Client: The target is the HigA family addiction module antidote protein from Desulfovibrionaceae.

Target sequence: MADFTPIHPGEVLLKDFIEPLEVSHDKLAADLCTSEQHMGEIITGNRSITVETAMRLASFFGTSPQFWLNMQHQYDLVVFQKNNGGNGC

Starting binder: SKKRRSVFIYDENGTLVALINFYIEEDEEITEELIEALIQRGIQLNGGLTEEQIEQVRKALLN

Co-folded model of the target and the binder:
């Protein structure tokens, strides 16, 4: 049975863009106007993709900004639902 | 064991607008039912797909 569990956009960035296109991590961090540490946190799923980062990724890789933001949104919704059960403040 | 598959969906201008990721067992067949489920997933992620985009998904999955 196929598994549709949402993948963090950072894993998508690493596995579907950086690795196949052989992009240098230091060059990408520079183009995102961020540190390699900050980019590494995105890649490992420990930091969300902001609007600014999504727009820079879109420009760098030739995607829409919504491509990245929609993945982040879907991931966040599923994680929230799994962690909170829906009723907490 | 499972393997990761990715299907890229482009708009009419060649801009990448959606990506469908999924895991499948190495011996599991990609059935018509799975293809339709993946198309619905792509529609959900992109807020809709054109007929051309749906065909992109079918062709990628049918190899």
């Amino acid at each position: 049975m196929a598994d549709f569990t949402p993948i963090h956009p950072g894993e998508v960035l690493l596995k579907d863009f950086i690795e196949p296109l052989e992009v240098s991590h230091d060059k990408l961090a520079a183009d995102l106007c961020t540190s390699e540490q900050h980019m590494g946190e995105i890649i490992t799923g420990n930091r969300s993709i902001t609007v600014e980062t999504a727009m820079r990724l879109a420009s760098f890789f030739g995607t829409s900004p919504q491509f990245w933001l929609n993945m982040q949104h879907q991931y966040d919704l599923v994680v929230f639902q799994k962690n909170n059960g829906g009723n907490g403040c | 064991s499972k393997k990761r598959r990715s299907v890229f969906i482009y708009d009419e201008n060649g801009t990448l607008v959606a990506l469908i990721n999924f895991y499948i067992e190495e011996d599991e067949e990609i059935t018509e039912e799975l293809i339709e489920a993946l198309i619905q997933r792509g529609i959900q992620l992109n807020g809709g797909l054109t007929e051309e985009q749906i065909e992109q998904v079918r062709k990628a999955l049918l190899n």

Consultant: All structures and binding effects here are predicted by computation, not measured in a laboratory.

Client: The first step pairs E28→D, in a binder loop, with A37→K, in its helix. What happens?

Consultant: Predicted affinity is about the same. E28 rests against the target's M1 and hydrogen-bonds to its backbone, whereas the shorter aspartate bonds to the backbone of A2. Lysine meets target F4, as alanine does. The starting design remains the parent sequence.

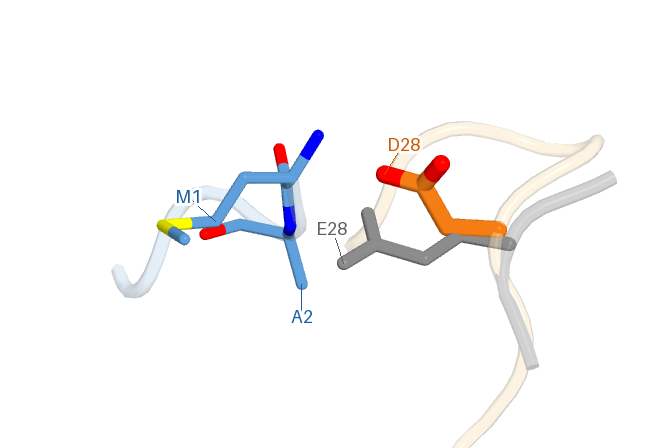
E28→D near target M1 and A2, with the old binder overlaid on the new pose, the old side chain gray, the new orange and target residues blue. Here and below, any dashes link polar atoms that lie close in one sampled model; the discussion ignores those that don't recur across predictions.

Client: What about A18→P, in the binder's second strand?

Consultant: That gives a predicted loss. A18 only grazes target F67, yet with proline there is no reliable bound arrangement. Proline lacks a backbone NH and restricts the chain, so it probably disturbs the strand.

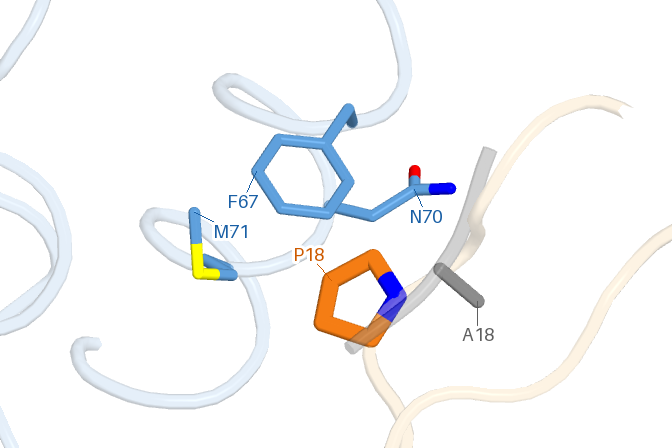
A18→P with target F67, N70 and M71.

Client: And E28→M, back in the loop?

Consultant: There is no real predicted change. Methionine keeps the contact with target M1 but gives up the hydrogen bond, which suggests that bond contributes little.

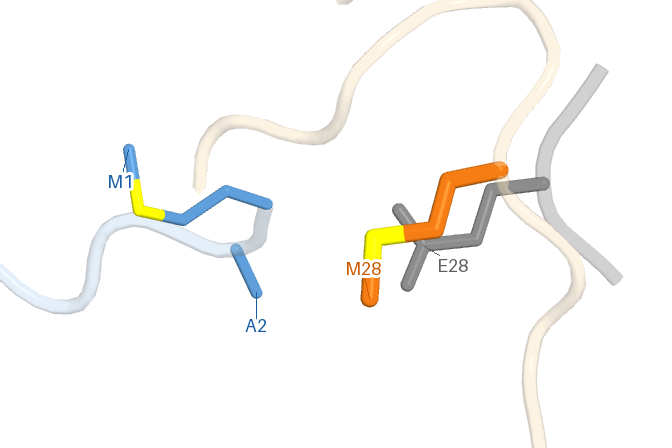
E28→M beside target M1 and A2.

Client: How does V17→T fare, in the second strand?

Consultant: Predicted affinity holds level. The two side chains are similar in shape and both merely brush target S64 and F67, so the added hydroxyl may matter little. The parent sequence is still the starting design.

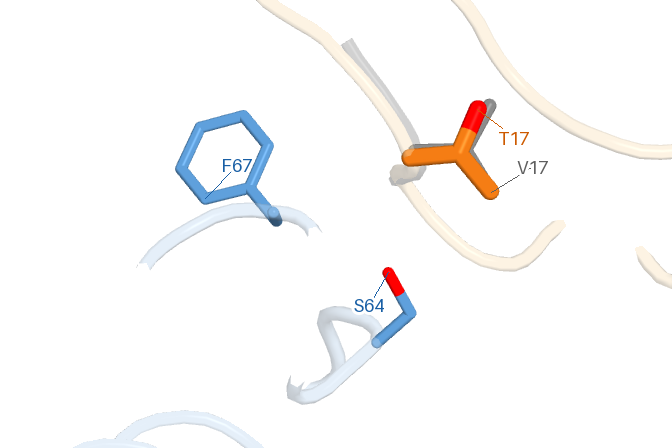
V17→T near target S64 and F67.

Client: Further along that strand, what does L19→M do?

Consultant: It brings a large predicted gain. Leucine sits against target V12 and F67; methionine keeps both and also reaches D16. Its longer, flexible chain probably fits this largely hydrophobic patch better.

Elsewhere, binder K2, Q44 and L45 gain hydrogen bonds to the target's M1 backbone, Q74 and N70, respectively, while binder F8 leaves D16. This becomes the parent sequence.

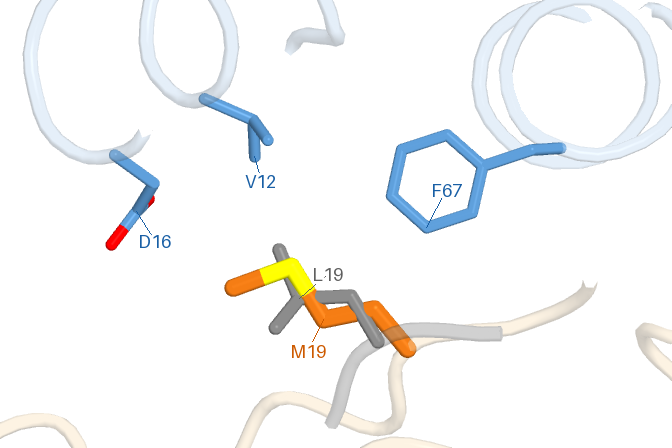
L19→M with target V12, D16 and F67.

Client: Next come R5→I in the first strand and I20→V in the second.

Consultant: Predicted affinity is much lower. Neither position touches the target consistently, before or after, but binder E28, Q44 and L45 lose hydrogen bonds to it. The effect may pass through the binder's fold, and this step cannot separate the mutations.

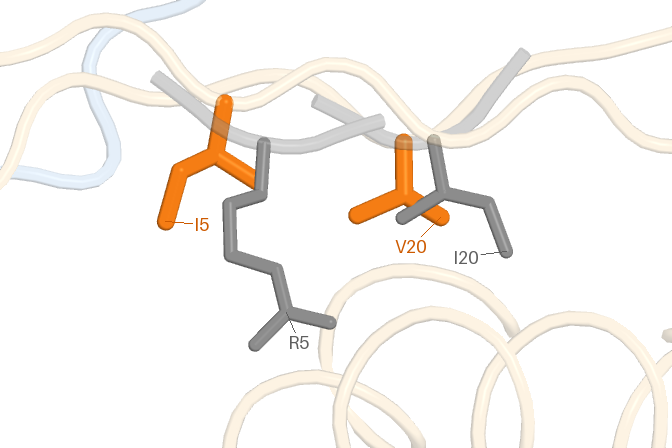
R5→I and I20→V, with no target residue close enough to show.

Client: What if M19→L is combined with F22→H, both in the second strand?

Consultant: The pair causes a large predicted loss. Leucine touches target D16 and F67 but not V12, histidine loses the phenylalanine's contact with target F4, and the binder shifts position. Undoing the methionine probably costs something, and a more polar ring at 22 may add to it.

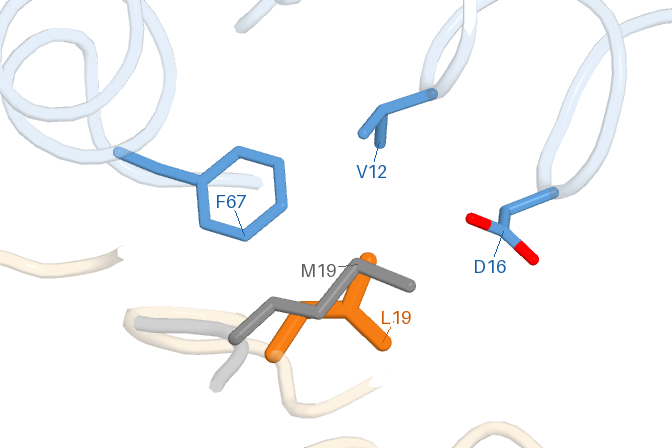
M19→L with target V12, D16 and F67.

Client: And I20→V alone?

Consultant: Predicted affinity is lower. Neither residue holds a contact with the target, although binder Q44 loses its hydrogen bond to target Q74. The missing methyl group may loosen the binder's internal packing. The larger drop in the earlier pair suggests R5→I adds a cost there.

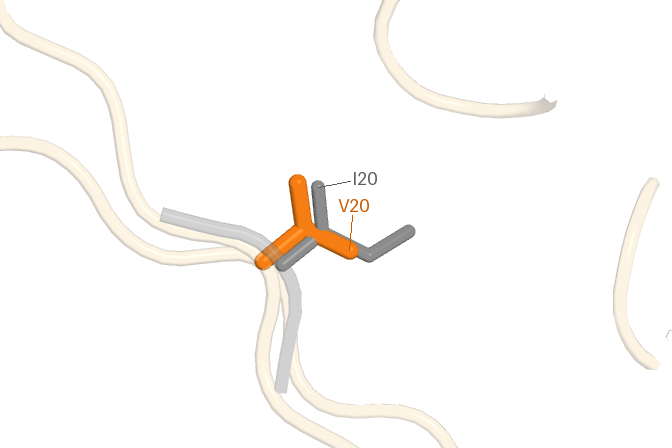
I20→V, too far from the target for its residues to appear.

Client: How about E28→S in the loop?

Consultant: Predicted affinity hardly moves. Serine only skims target M1, and the hydrogen bonds from binder positions 28 and 2 to that residue's backbone disappear. This end of the interface seems forgiving.

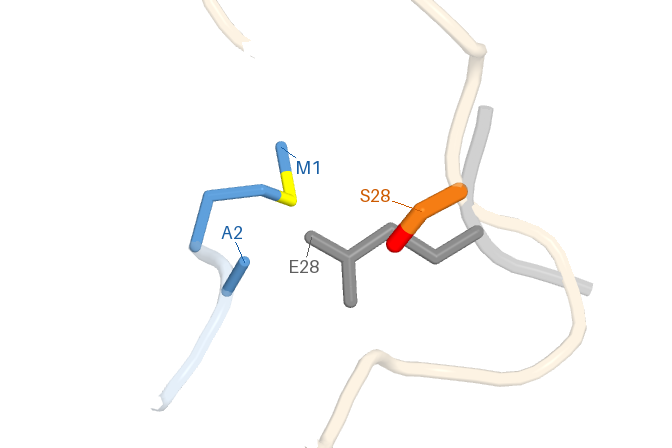
E28→S near target M1 and A2.

Client: What follows from F22→I with Y23→W, in the second strand?

Consultant: There is neither a clear predicted gain nor a loss. Isoleucine preserves the contact with target F4. Tryptophan keeps tyrosine's contact and backbone pairing with target D3, extends to T5 and I7, and hydrogen-bonds to the T5 backbone.

Meanwhile, binder M19 leaves target D16 and binder N21 leaves I7, perhaps offsetting those additions. The parent sequence still carries only L19→M.

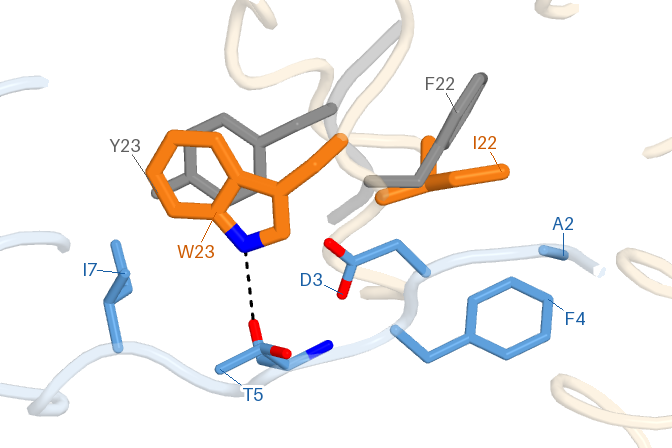
Y23→W and F22→I along target A2, D3, F4, T5 and I7.

Client: What does L16→A do, in the loop before the second strand?

Consultant: It produces a predicted loss. Leucine nestles among target F17, T63 and F67. Alanine retains T63, F67 and the backbone hydrogen bond with S64, but cannot reach F17, and probably leaves this hydrophobic site underfilled.

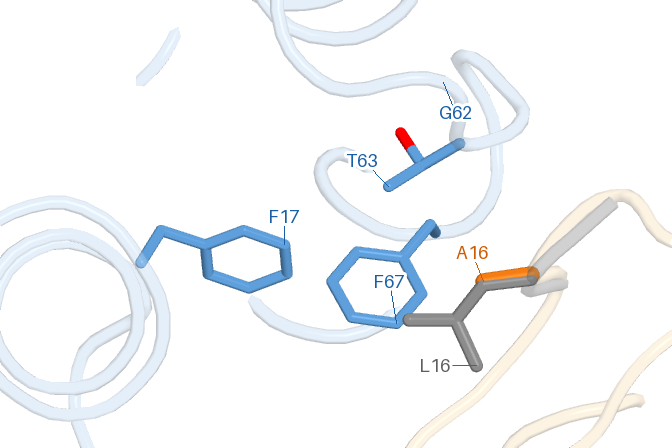
L16→A among target F17, G62, T63 and F67.

Client: In the helix, how do E36→Q and L38→V work out together?

Consultant: Predicted affinity is higher. Position 36 stays clear of the target, and valine touches target F4 as leucine does. Binder Y23 gains contact with target I7, and binder I24 with A2.

A smaller residue at 38 may let the strand settle closer, or removing a negative charge may help; neither mutation can take the credit alone. Both enter the parent sequence.

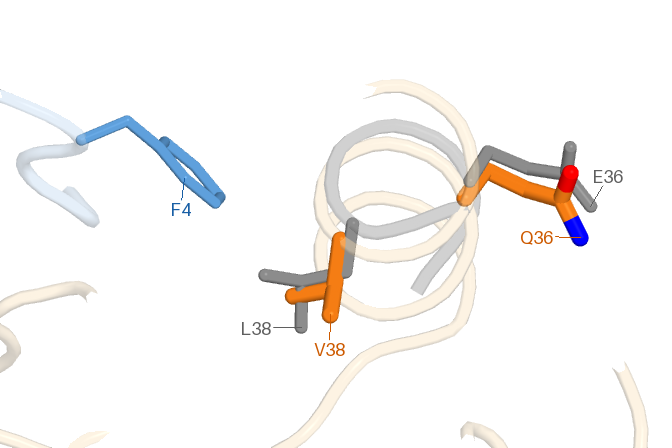
L38→V and E36→Q with target F4.

Client: Then T15→N in the loop, with V38→S in the helix?

Consultant: The predicted loss is large. Threonine lies against target T63 and S64, whereas asparagine only brushes G62. Serine still meets target F4 but offers its ring less nonpolar surface. Either mutation could be responsible.

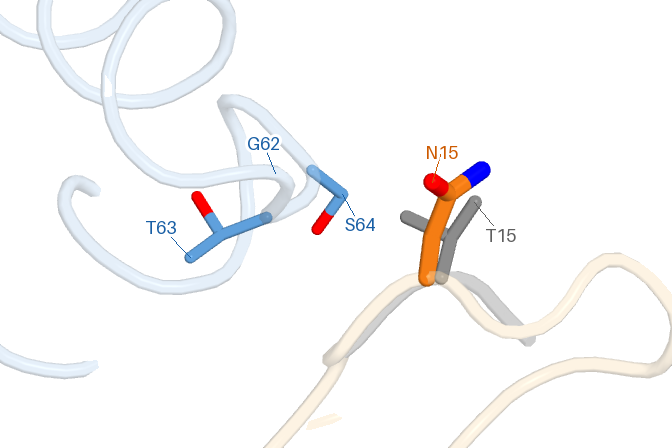
T15→N beside target G62, T63 and S64.

Client: What about L16→E in the loop, plus E33→A in the helix?

Consultant: Predicted affinity is far lower, and no dependable binding position emerges. E33 has no lasting contact with the target, so the likelier cause is a charge replacing leucine beside target F17 and F67, though the pairing leaves that unproven.

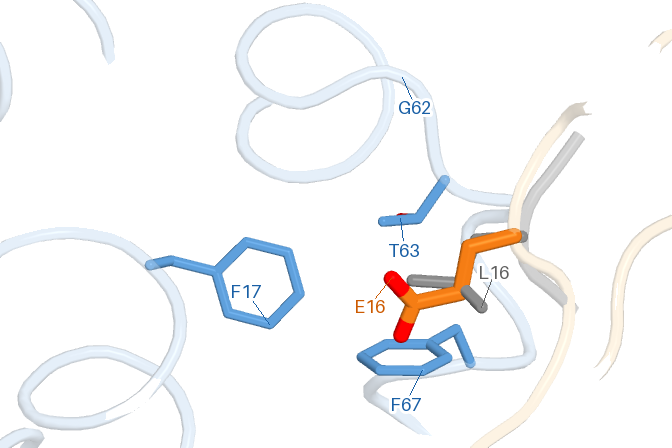
L16→E, overlaid on the earlier design's pose, with target F17, G62, T63 and F67.

Client: And L16→I?

Consultant: Predicted affinity is lower. Isoleucine keeps leucine's target partners and adds a backbone hydrogen bond with G62, so the local contacts don't explain the drop. Binder K2 and L45 do lose hydrogen bonds to the target. Branching nearer the backbone may alter the fit, suggesting that shape matters here as well as hydrophobicity.

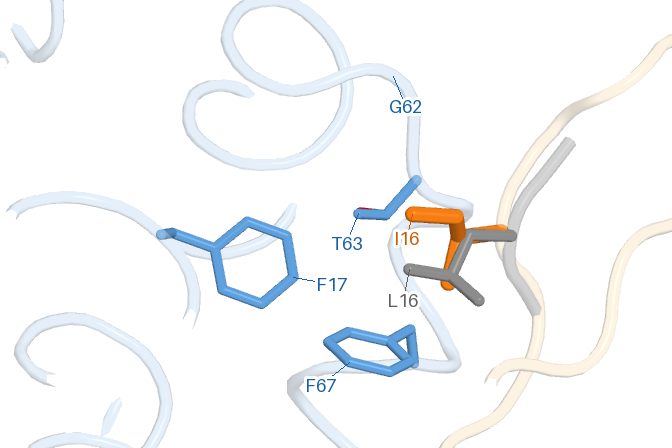
L16→I among target F17, G62, T63 and F67.

Client: How does R41→A turn out, in the helix?

Consultant: It yields a predicted gain. Both residues touch target F4, and binder L45 now also rests against target N70. Removing a long, charged side chain may let the helix sit more snugly. The mutation joins the parent sequence.

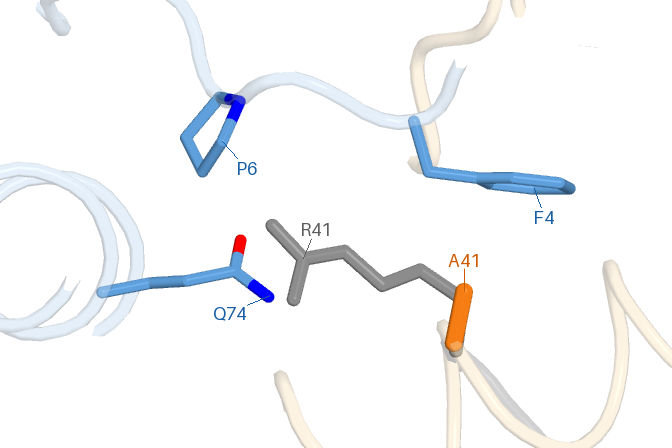
R41→A near target F4, P6 and Q74.

Client: What happens with R4→G in the first strand and L34→K in the helix?

Consultant: There is a large predicted loss, with no trustworthy placement of the binder. R4 lies against target I7 and forms a salt bridge with D16, which glycine cannot do. L34 only grazes target A2 and F4, but lysine there might upset the fold, so the blame remains uncertain.

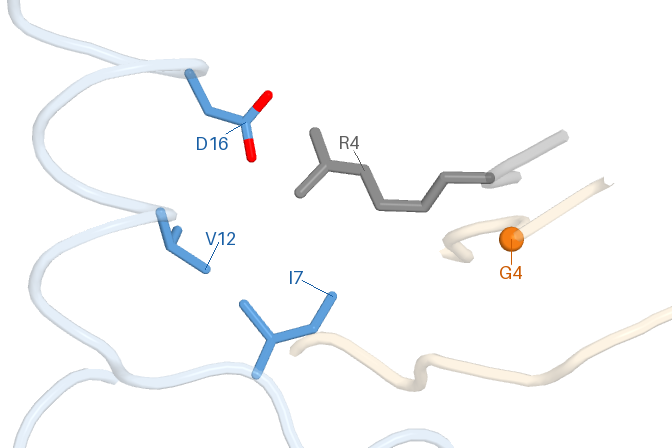
R4→G with target I7, V12 and D16.

Client: And R4→Y by itself?

Consultant: Predicted affinity is much lower. Tyrosine still touches target I7, and it contacts and hydrogen-bonds to D16, but the salt bridge is gone. Binder S6 and N21 also gain hydrogen bonds to D16 without rescuing it, which suggests that this aspartate favors a positively charged partner.

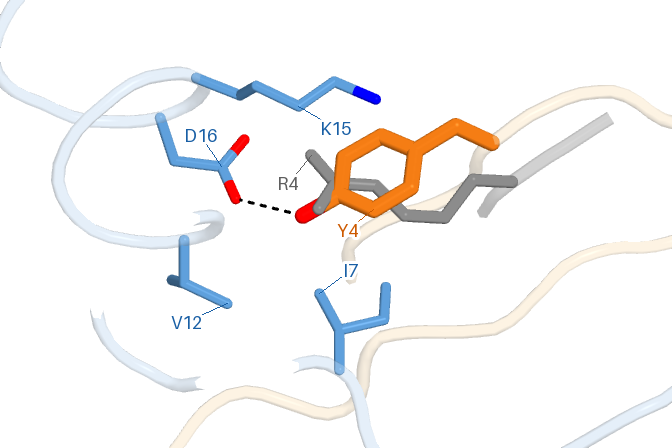
R4→Y with target I7, V12, K15 and D16.

Client: What about A18→D in the second strand, with E28→A in the loop?

Consultant: Together they give a large predicted loss. Aspartate lightly touches target F67 and N70, alanine loses target M1, and binder Y23 leaves target I7. Since position 28 tolerates other replacements, the likelier cause is aspartate, a poor strand former carrying a charge near an aromatic ring. That remains an inference.

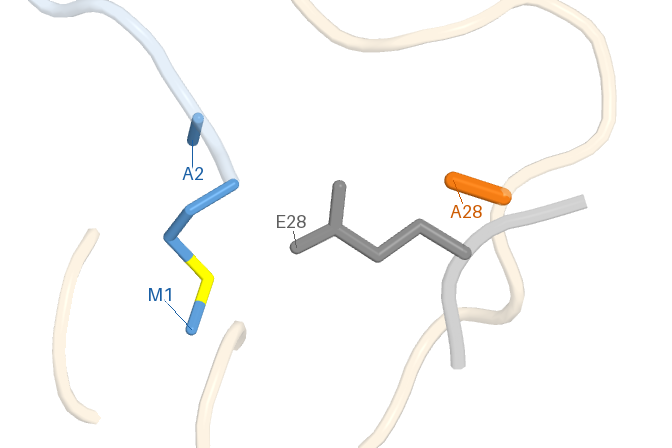
E28→A near target M1 and A2.

Client: Which design is best overall?

Consultant: The one carrying L19→M, E36→Q, L38→V and R41→A. Its predicted affinity is far higher than the starting design's, and its interface is modelled with confidence.

Final binder: SKKRRSVFIYDENGTLVAMINFYIEEDEEITEELIQAVIQAGIQLNGGLTEEQIEQVRKALLN

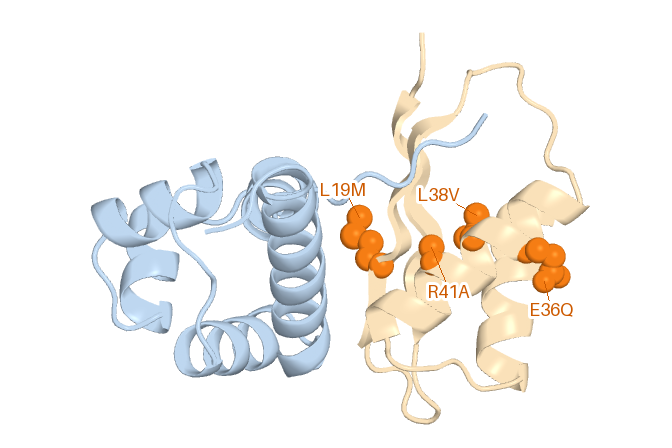
The final complex, with the target pale blue, the binder pale orange and side chains that differ from the start as orange spheres.

Client: So what does this target want from a binder?

Consultant: The predictions favor well-fitted hydrophobic side chains on the patch around target V12, F17 and F67: leucine at binder position 16 and methionine at 19. They also favor arginine at 4, pairing with target D16.

Target F4 is surrounded by binder positions 22, 37, 38 and 41, where the best design has phenylalanine, alanine, valine and alanine. Backbone hydrogen bonds join binder L16 to target S64 and binder Y23 to target D3, while binder L45 rests on target N70 and Q74. Position 28 appears flexible in what it accepts.

The predictions argue against shrinking or reshaping binder L16, replacing R4 with a neutral residue, putting proline at 18, or trimming I20, even though it lies away from the target. Paired mutations suggest, less firmly, keeping T15 and avoiding negative charge at 16 and 18 or polar residues at 22 and 38.